The target is the TFIIS N-terminal domain of bovine transcription elongation factor A protein 1: DEVIRIAKKMDKMVQKKNAAGALDLLKELKNIPMTLELLQSTRIGMSVNAIRKQSTDEEVTSLAKSLIKSWKKLLDGP

The starting antibody Fv, with each chain numbered sequentially: VH: QVQLVQSGAEVKKPGASVKVSCKASGYNSYYVEIHWVRQAPGQGLEWIGYIPQSNGKPYYNQKFKNRVTMTRDTSTSTAYMELSRLRSEDTAVYYCARSVSGIIYGGYYLDIWGQGTTLTVSS VL: DIQMTQSPSSLSASVGDRVTITCKASQSLLEYQSNLLNWYQQKPGKAPKLLIYAADDLESGVPSRFSGSGSGTDFTLTISPVQAEDFATYYCQQGLEPPLTFGAGTKLELK

Structure prediction before any mutation:
Amino acid sequence: DEVIRIAKKMDKMVQKKNAAGALDLLKELKNIPMTLELLQSTRIGMSVNAIRKQSTDEEVTSLAKSLIKSWKKLLDGP
Amino acid sequence: QVQLVQSGAEVKKPGASVKVSCKASGYNSYYVEIHWVRQAPGQGLEWIGYIPQSNGKPYYNQKFKNRVTMTRDTSTSTAYMELSRLRSEDTAVYYCARSVSGIIYGGYYLDIWGQGTTLTVSS
Amino acid sequence: DIQMTQSPSSLSASVGDRVTITCKASQSLLEYQSNLLNWYQQKPGKAPKLLIYAADDLESGVPSRFSGSGSGTDFTLTISPVQAEDFATYYCQQGLEPPLTFGAGTKLELK
């Protein structure tokens, strides 16, 4: 599963203190149509948030924050 | 507009029961959890319990075990809290509040609160 | 259960001041990369309002004069500069595990 693959890569980057390198992975996530079911089953939100908290690269943190914001909007249902 | 609307104020005698409702609108209630918190006059906030989304089994603050029952009706997006064997010490404002823990990233934070339901227990 | 010790119980400030409120947890609130400590504002007769979650993340619509900091067991809410509308009681709350627990509150009074 592509979301799970991305989450594992991000978690490795956090573990190795290399969160600034996550930009391409965040861009991949941006193109995936996210659902609440995927967020719950994959826990990608935790991985993206860990990238946001660790990274000092403004482009990385800005994109991570934008993704999280868009995913929170899924809770604001029809 | 995301909101939680609670049922109206209640006046009860000691020994009675009360059931407070909390109707959710403007969000997908399946993926969120409703918590209940009370505040006695002039006092701080006291958490009563919630129903975890993961298993549907209510989790209660031990202080209230055997006196509190929490349920939800997903068809009407309404959560309920019933408190029995009321005492004067149960006089408080009762709030419902939502959390979204575990969906995006961890932690329990209460981002939307109902307006509160005042309960007065007096003889 | 996780005990939350909040101080001071009250303080007075003038508009324009910088104030800090502290909160100490009886155990670490760190989970993964997030410190699960939240701050709420409550005005008389109103429900609490979430200000900050995960120690330092500002809730949408909350003015940037509110900020949170800290990690592990020790946390701080800072209001700078204080405005007249900030008169209220502030609560910290640990979000790590049920039963959720709150600090006793800090009443901010404007001089």

The structures here are computed rather than measured, so read every effect on binding as a prediction too.

The first variant pairs heavy N28→W with heavy Y109→Q. N28 rests against target L36 and shares a backbone hydrogen bond with L75, while Y109 grazes target K72. Predicted affinity is similar to that of the starting design, which remains the parent. Neither new residue holds a steady contact, though new packing by heavy Y27 and V100 may compensate.

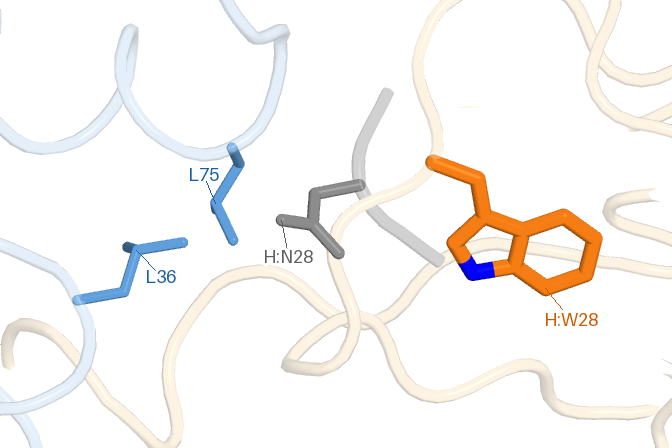
Heavy N28→W near target L36 and L75, with the old side chain gray, the new one orange and target residues blue. The close-ups each come from a single predicted structure, whose polar contacts are dashed; some don't hold up in repeat predictions, and the text doesn't count them.

Light Y32→R replaces a tyrosine that hydrogen-bonds to target D11 and lies against M46 and A50. The variant is predicted to perform on par with the parent and is set aside. Arginine forms a salt bridge with D11 and still meets M46, but the A50 contact goes and heavy N28 lets go of the target, perhaps cancelling any gain.

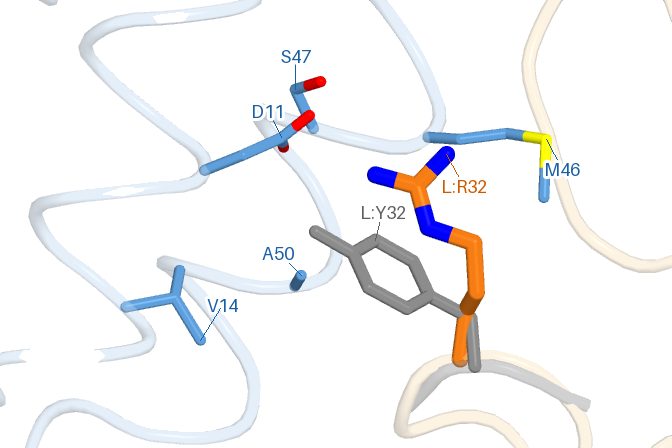
Light Y32→R among target D11, V14, M46, S47 and A50.

In CDR-H3, heavy Y105→N removes a ring that touches target M46, N49 and I68. The sequence containing it is predicted to bind more tightly and becomes the parent. Asparagine keeps only the N49 contact, while neighboring heavy I104 gains target L75 and loses a backbone hydrogen bond to M46. The bulky ring may have fitted awkwardly, but the contacts alone don't explain the improvement.

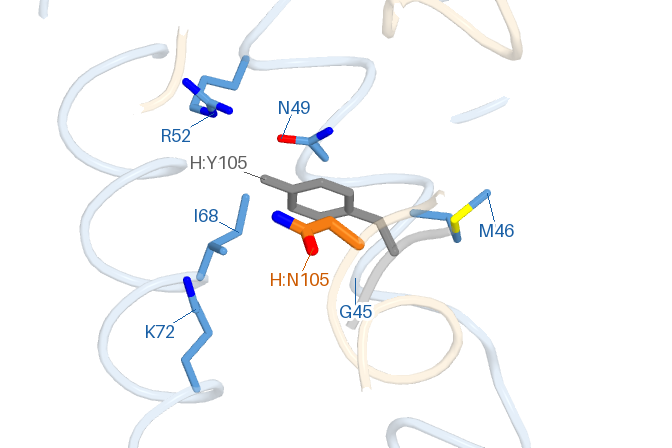
Heavy Y105→N with target residues including M46, N49 and I68.

Light D56→E lengthens a CDR-L2 acid that forms a salt bridge with target K53. Predicted affinity is lower than the parent's, so aspartate stays. The bridge survives, but heavy Y31 and I103 both lose target Q40. Accommodating the extra methylene may shift how the antibody sits.

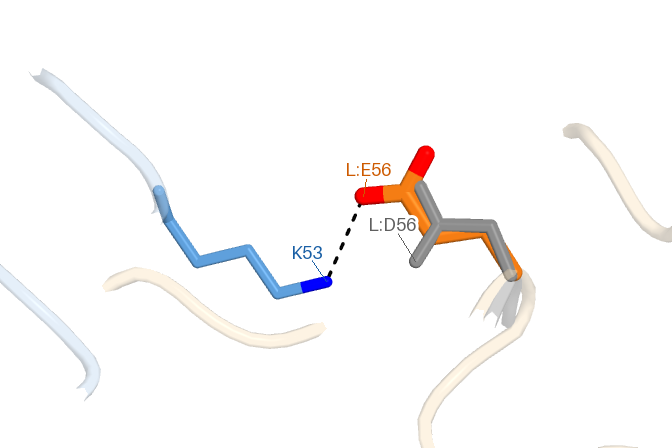
Light D56→E beside target K53.

Light D56→Q puts a neutral amide opposite the same lysine. Against the target, this variant is modeled to perform far worse than the parent. Glutamine only brushes K53, and the same Q40 contacts disappear. Together, the two substitutions suggest that both the charge and the short reach of aspartate matter.

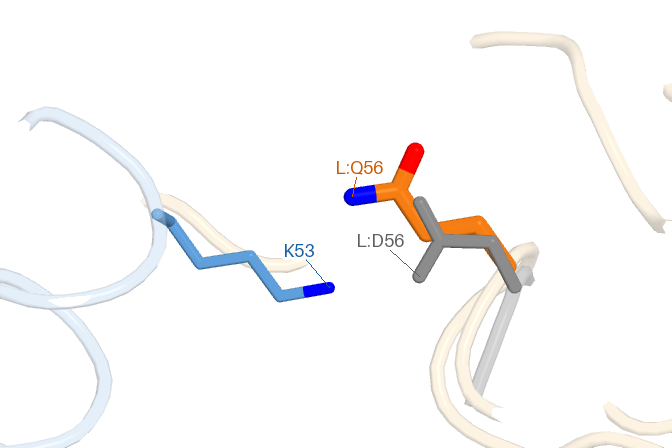
Light D56→Q beside target K53.

Heavy Y31→F takes the hydroxyl off a CDR-H1 ring lying against target L36, E37 and Q40. The sequence is expected to bind about as tightly as the parent, which is retained. Phenylalanine touches all three residues, so the ring probably does most of the work.

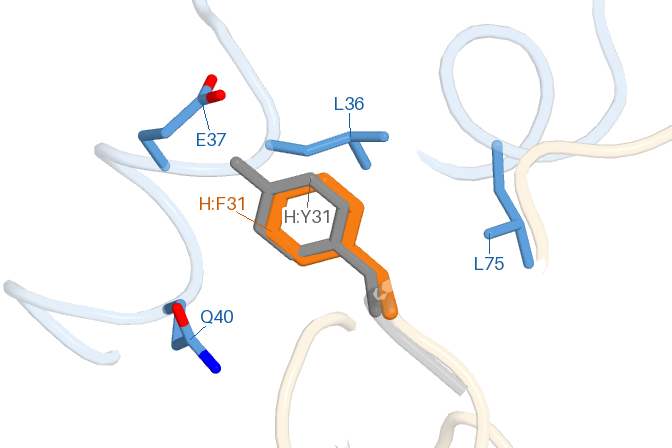
Heavy Y31→F near target L36, E37, Q40 and L75.

Light Y32→R returns, now alongside heavy N105. In this parent, the tyrosine hydrogen-bonds to target D11 and leans on both D11 and A50. Predicted affinity is slightly higher, and the variant becomes the parent. Arginine makes a salt bridge with D11, touches M46 and hydrogen-bonds to S47. That last bond was absent in the earlier attempt, and heavy N28 now keeps its contacts, either of which could explain the small edge.

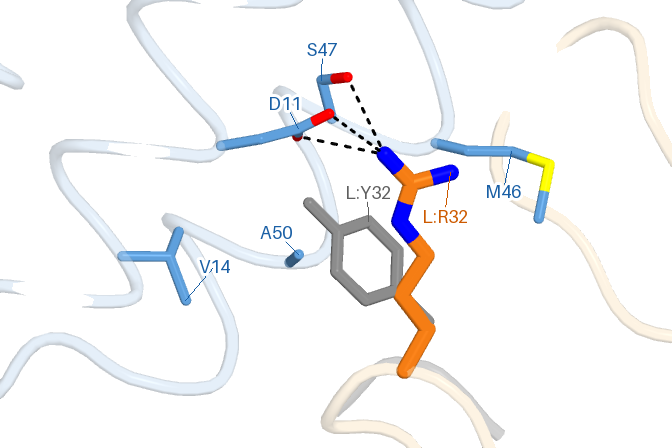
Light Y32→R among target D11, V14, M46, S47 and A50.

Light R32→V swaps that arginine, with its links to target D11, M46 and S47, for a small hydrophobic residue. The variant is predicted to perform far worse than the parent and is dropped. Valine merely skims A50, and light Q33 loses target V14. This position seems to need a long side chain with a polar tip that reaches D11, as both tyrosine and arginine have.

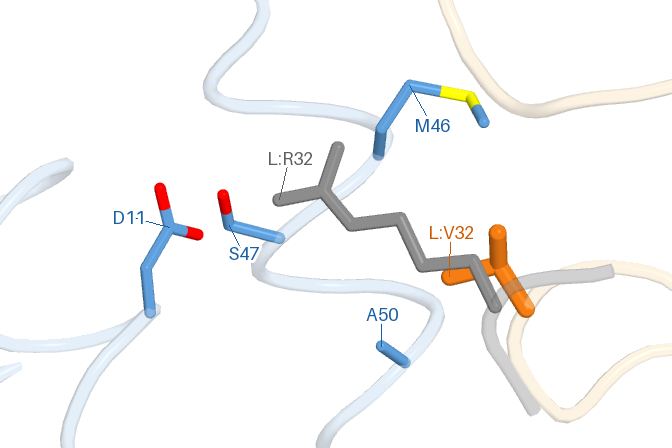
Light R32→V with target D11, M46, S47 and A50.

Heavy Y31→F is next made in the parent carrying light R32, where the tyrosine still meets target L36, E37 and Q40. Computed binding is essentially unchanged, and tyrosine stays. The ring contacts persist, again suggesting a dispensable hydroxyl. New hydrogen bonds from heavy S54 to target Q40 and from the heavy S101 backbone to target R43 bring no clear benefit.

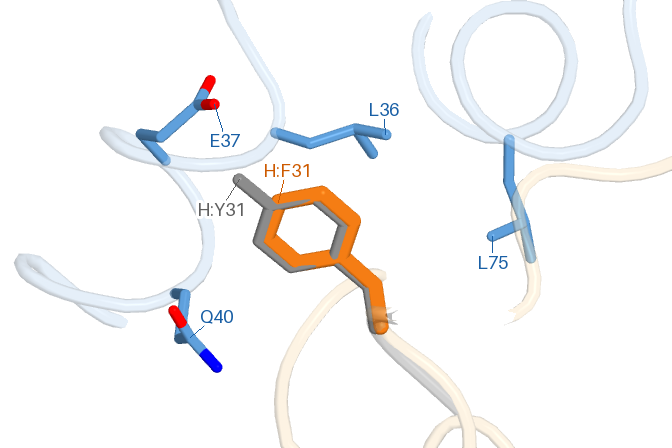
Heavy Y31→F near target L36, E37, Q40 and L75.

Heavy I104→S comes together with light A54→E. I104 nestles against target W71 and K72, and A54 has a backbone hydrogen bond to target K53. Predicted affinity is lower than the parent's, so neither is kept. Glutamate adds salt bridges to target R52 and K53 and a hydrogen bond to N49, while serine keeps K72 but loses W71. Lost hydrophobic packing may outweigh the new polar contacts, though the two effects can't be separated.

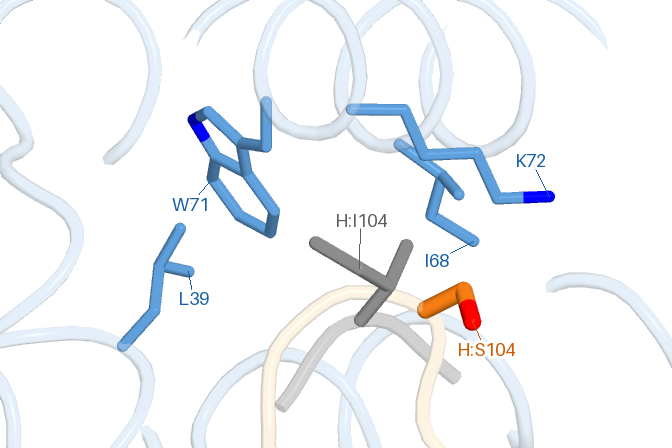
Heavy I104→S near target L39, I68, W71 and K72.

Heavy N105→P replaces an asparagine that touches only target N49. Against the target, the variant is expected to perform on par with the parent, and it is not adopted. Proline fits against G45, M46, N49 and I68. It also restricts the backbone, which might offset the broader packing in this loop.

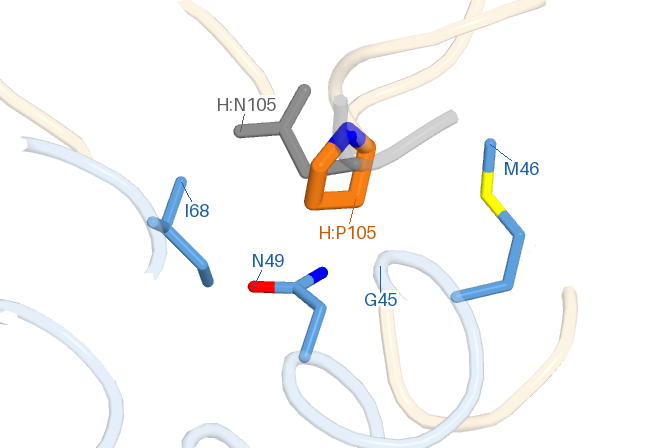
Heavy N105→P with target G45, M46, N49 and I68.

Light D57→Q neutralizes an aspartate that forms salt bridges with both target R52 and K53. The sequence is predicted to bind far more loosely and is rejected. The modeled complex is too uncertain to assign new contacts, but losing an acid between two positive charges is a plausible cause.

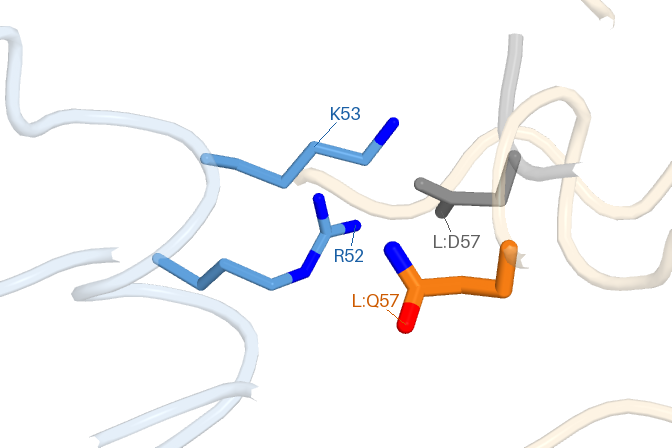
Light D57→Q with target R52 and K53.

Heavy Y27→K changes a CDR-H1 ring resting on target D76. Predicted affinity is similar, and the parent stands. Despite its complementary charge, lysine finds no lasting partner on the target, which suggests that the ring's contact is minor or easily replaced.

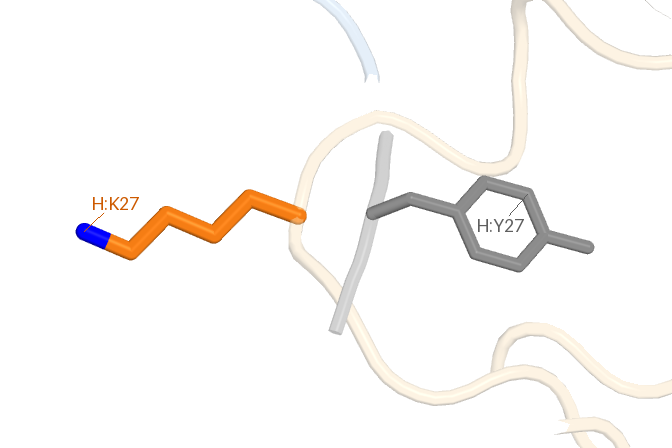
Heavy Y27→K, with the old binder overlaid on the new pose and no target residue near enough to draw.

Heavy I104→L and N105→P alter adjacent CDR-H3 residues, the first touching target W71 and K72 and the second N49. The variant is predicted to perform better than the parent and takes its place. Leucine keeps W71 and K72, proline spans G45, M46, N49 and I68, and heavy G26 and S101 gain backbone hydrogen bonds to target G77 and R43, respectively. Proline alone made little difference and leucine is untested alone, so the gain could come from leucine or from how the pair fits together.

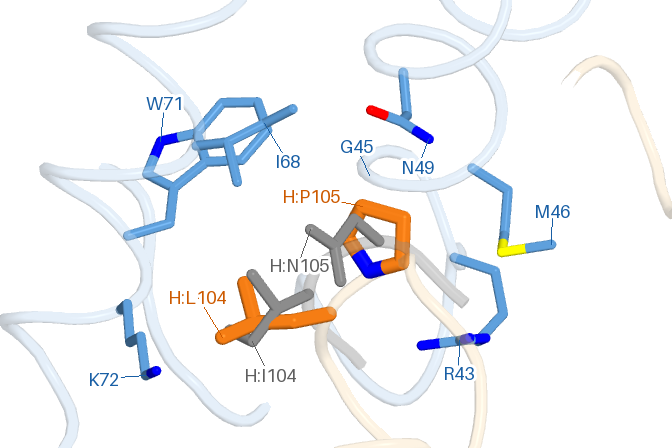
Heavy I104→L and N105→P among target R43, G45, M46, N49, I68, W71 and K72.

Heavy D111→Q removes the charge from a salt bridge with target K72. The sequence is expected to bind with much the same tightness, so the parent is kept. Glutamine makes no stable contact and heavy N28 disengages, but heavy R98 pairs with target D76, possibly making up the difference.

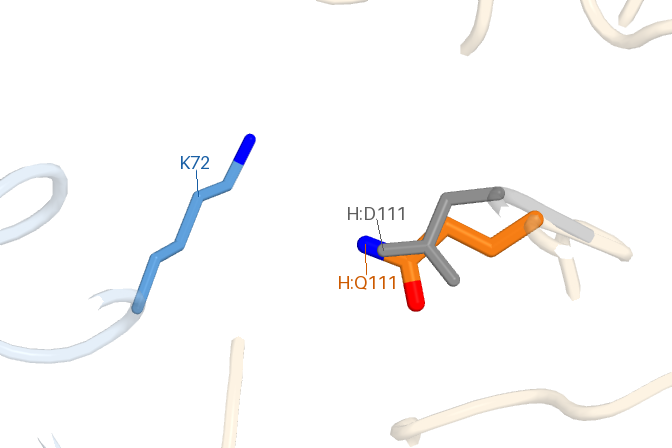
Heavy D111→Q beside target K72.

Heavy V32→L is combined with heavy P105→E. The valine touches target L75, and the proline covers G45, M46, N49 and I68. Predicted affinity is lower than the parent's, and both mutations are discarded. Leucine has no steady contact, while glutamate retains only N49 and I68. Lost packing at either site could be responsible.

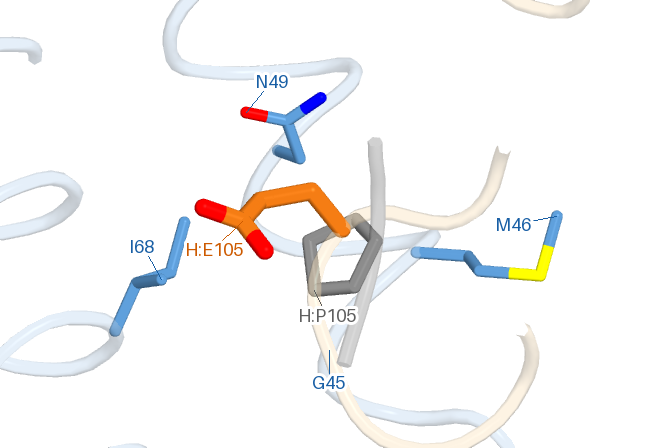
Heavy P105→E with target G45, M46, N49 and I68.

The best design carries heavy I104→L, heavy Y105→P and light Y32→R, and is predicted to bind far better than the start, with a confidently modeled interface: VH: QVQLVQSGAEVKKPGASVKVSCKASGYNSYYVEIHWVRQAPGQGLEWIGYIPQSNGKPYYNQKFKNRVTMTRDTSTSTAYMELSRLRSEDTAVYYCARSVSGILPGGYYLDIWGQGTTLTVSS VL: DIQMTQSPSSLSASVGDRVTITCKASQSLLERQSNLLNWYQQKPGKAPKLLIYAADDLESGVPSRFSGSGSGTDFTLTISPVQAEDFATYYCQQGLEPPLTFGAGTKLELK

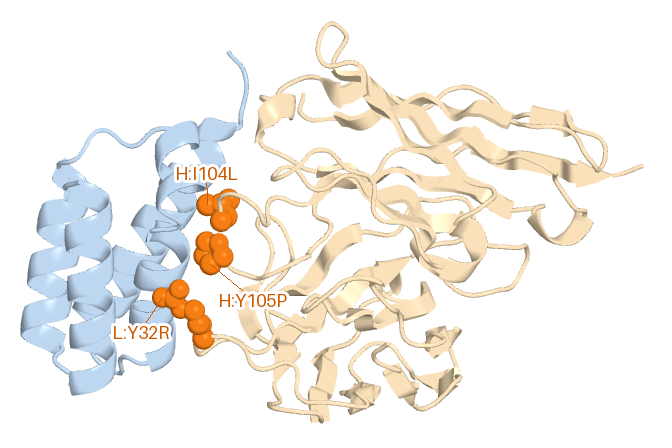
The final complex, with the target pale blue, the binder pale orange and side chains that differ from the start as orange spheres.

For this target, the predictions favor a light chain that matches charges: aspartates at light 56 and 57 facing the target's R52 and K53 patch, and a long polar residue at light 32 reaching target D11, with arginine at best slightly ahead of tyrosine.

From the heavy chain, they favor close packing. That means an aromatic ring at 31 against target L36, E37 and Q40, a hydrophobic residue at 104 against W71 and K72, and a compact, uncharged residue at 105 beside N49, with leucine and proline the best pair tried.

The changes to avoid most are neutralizing either light-chain aspartate and shrinking light 32 to valine. Lengthening light 56 also costs predicted affinity, while serine at heavy 104 and glutamate at heavy 105 are suspect only on the evidence of paired mutations.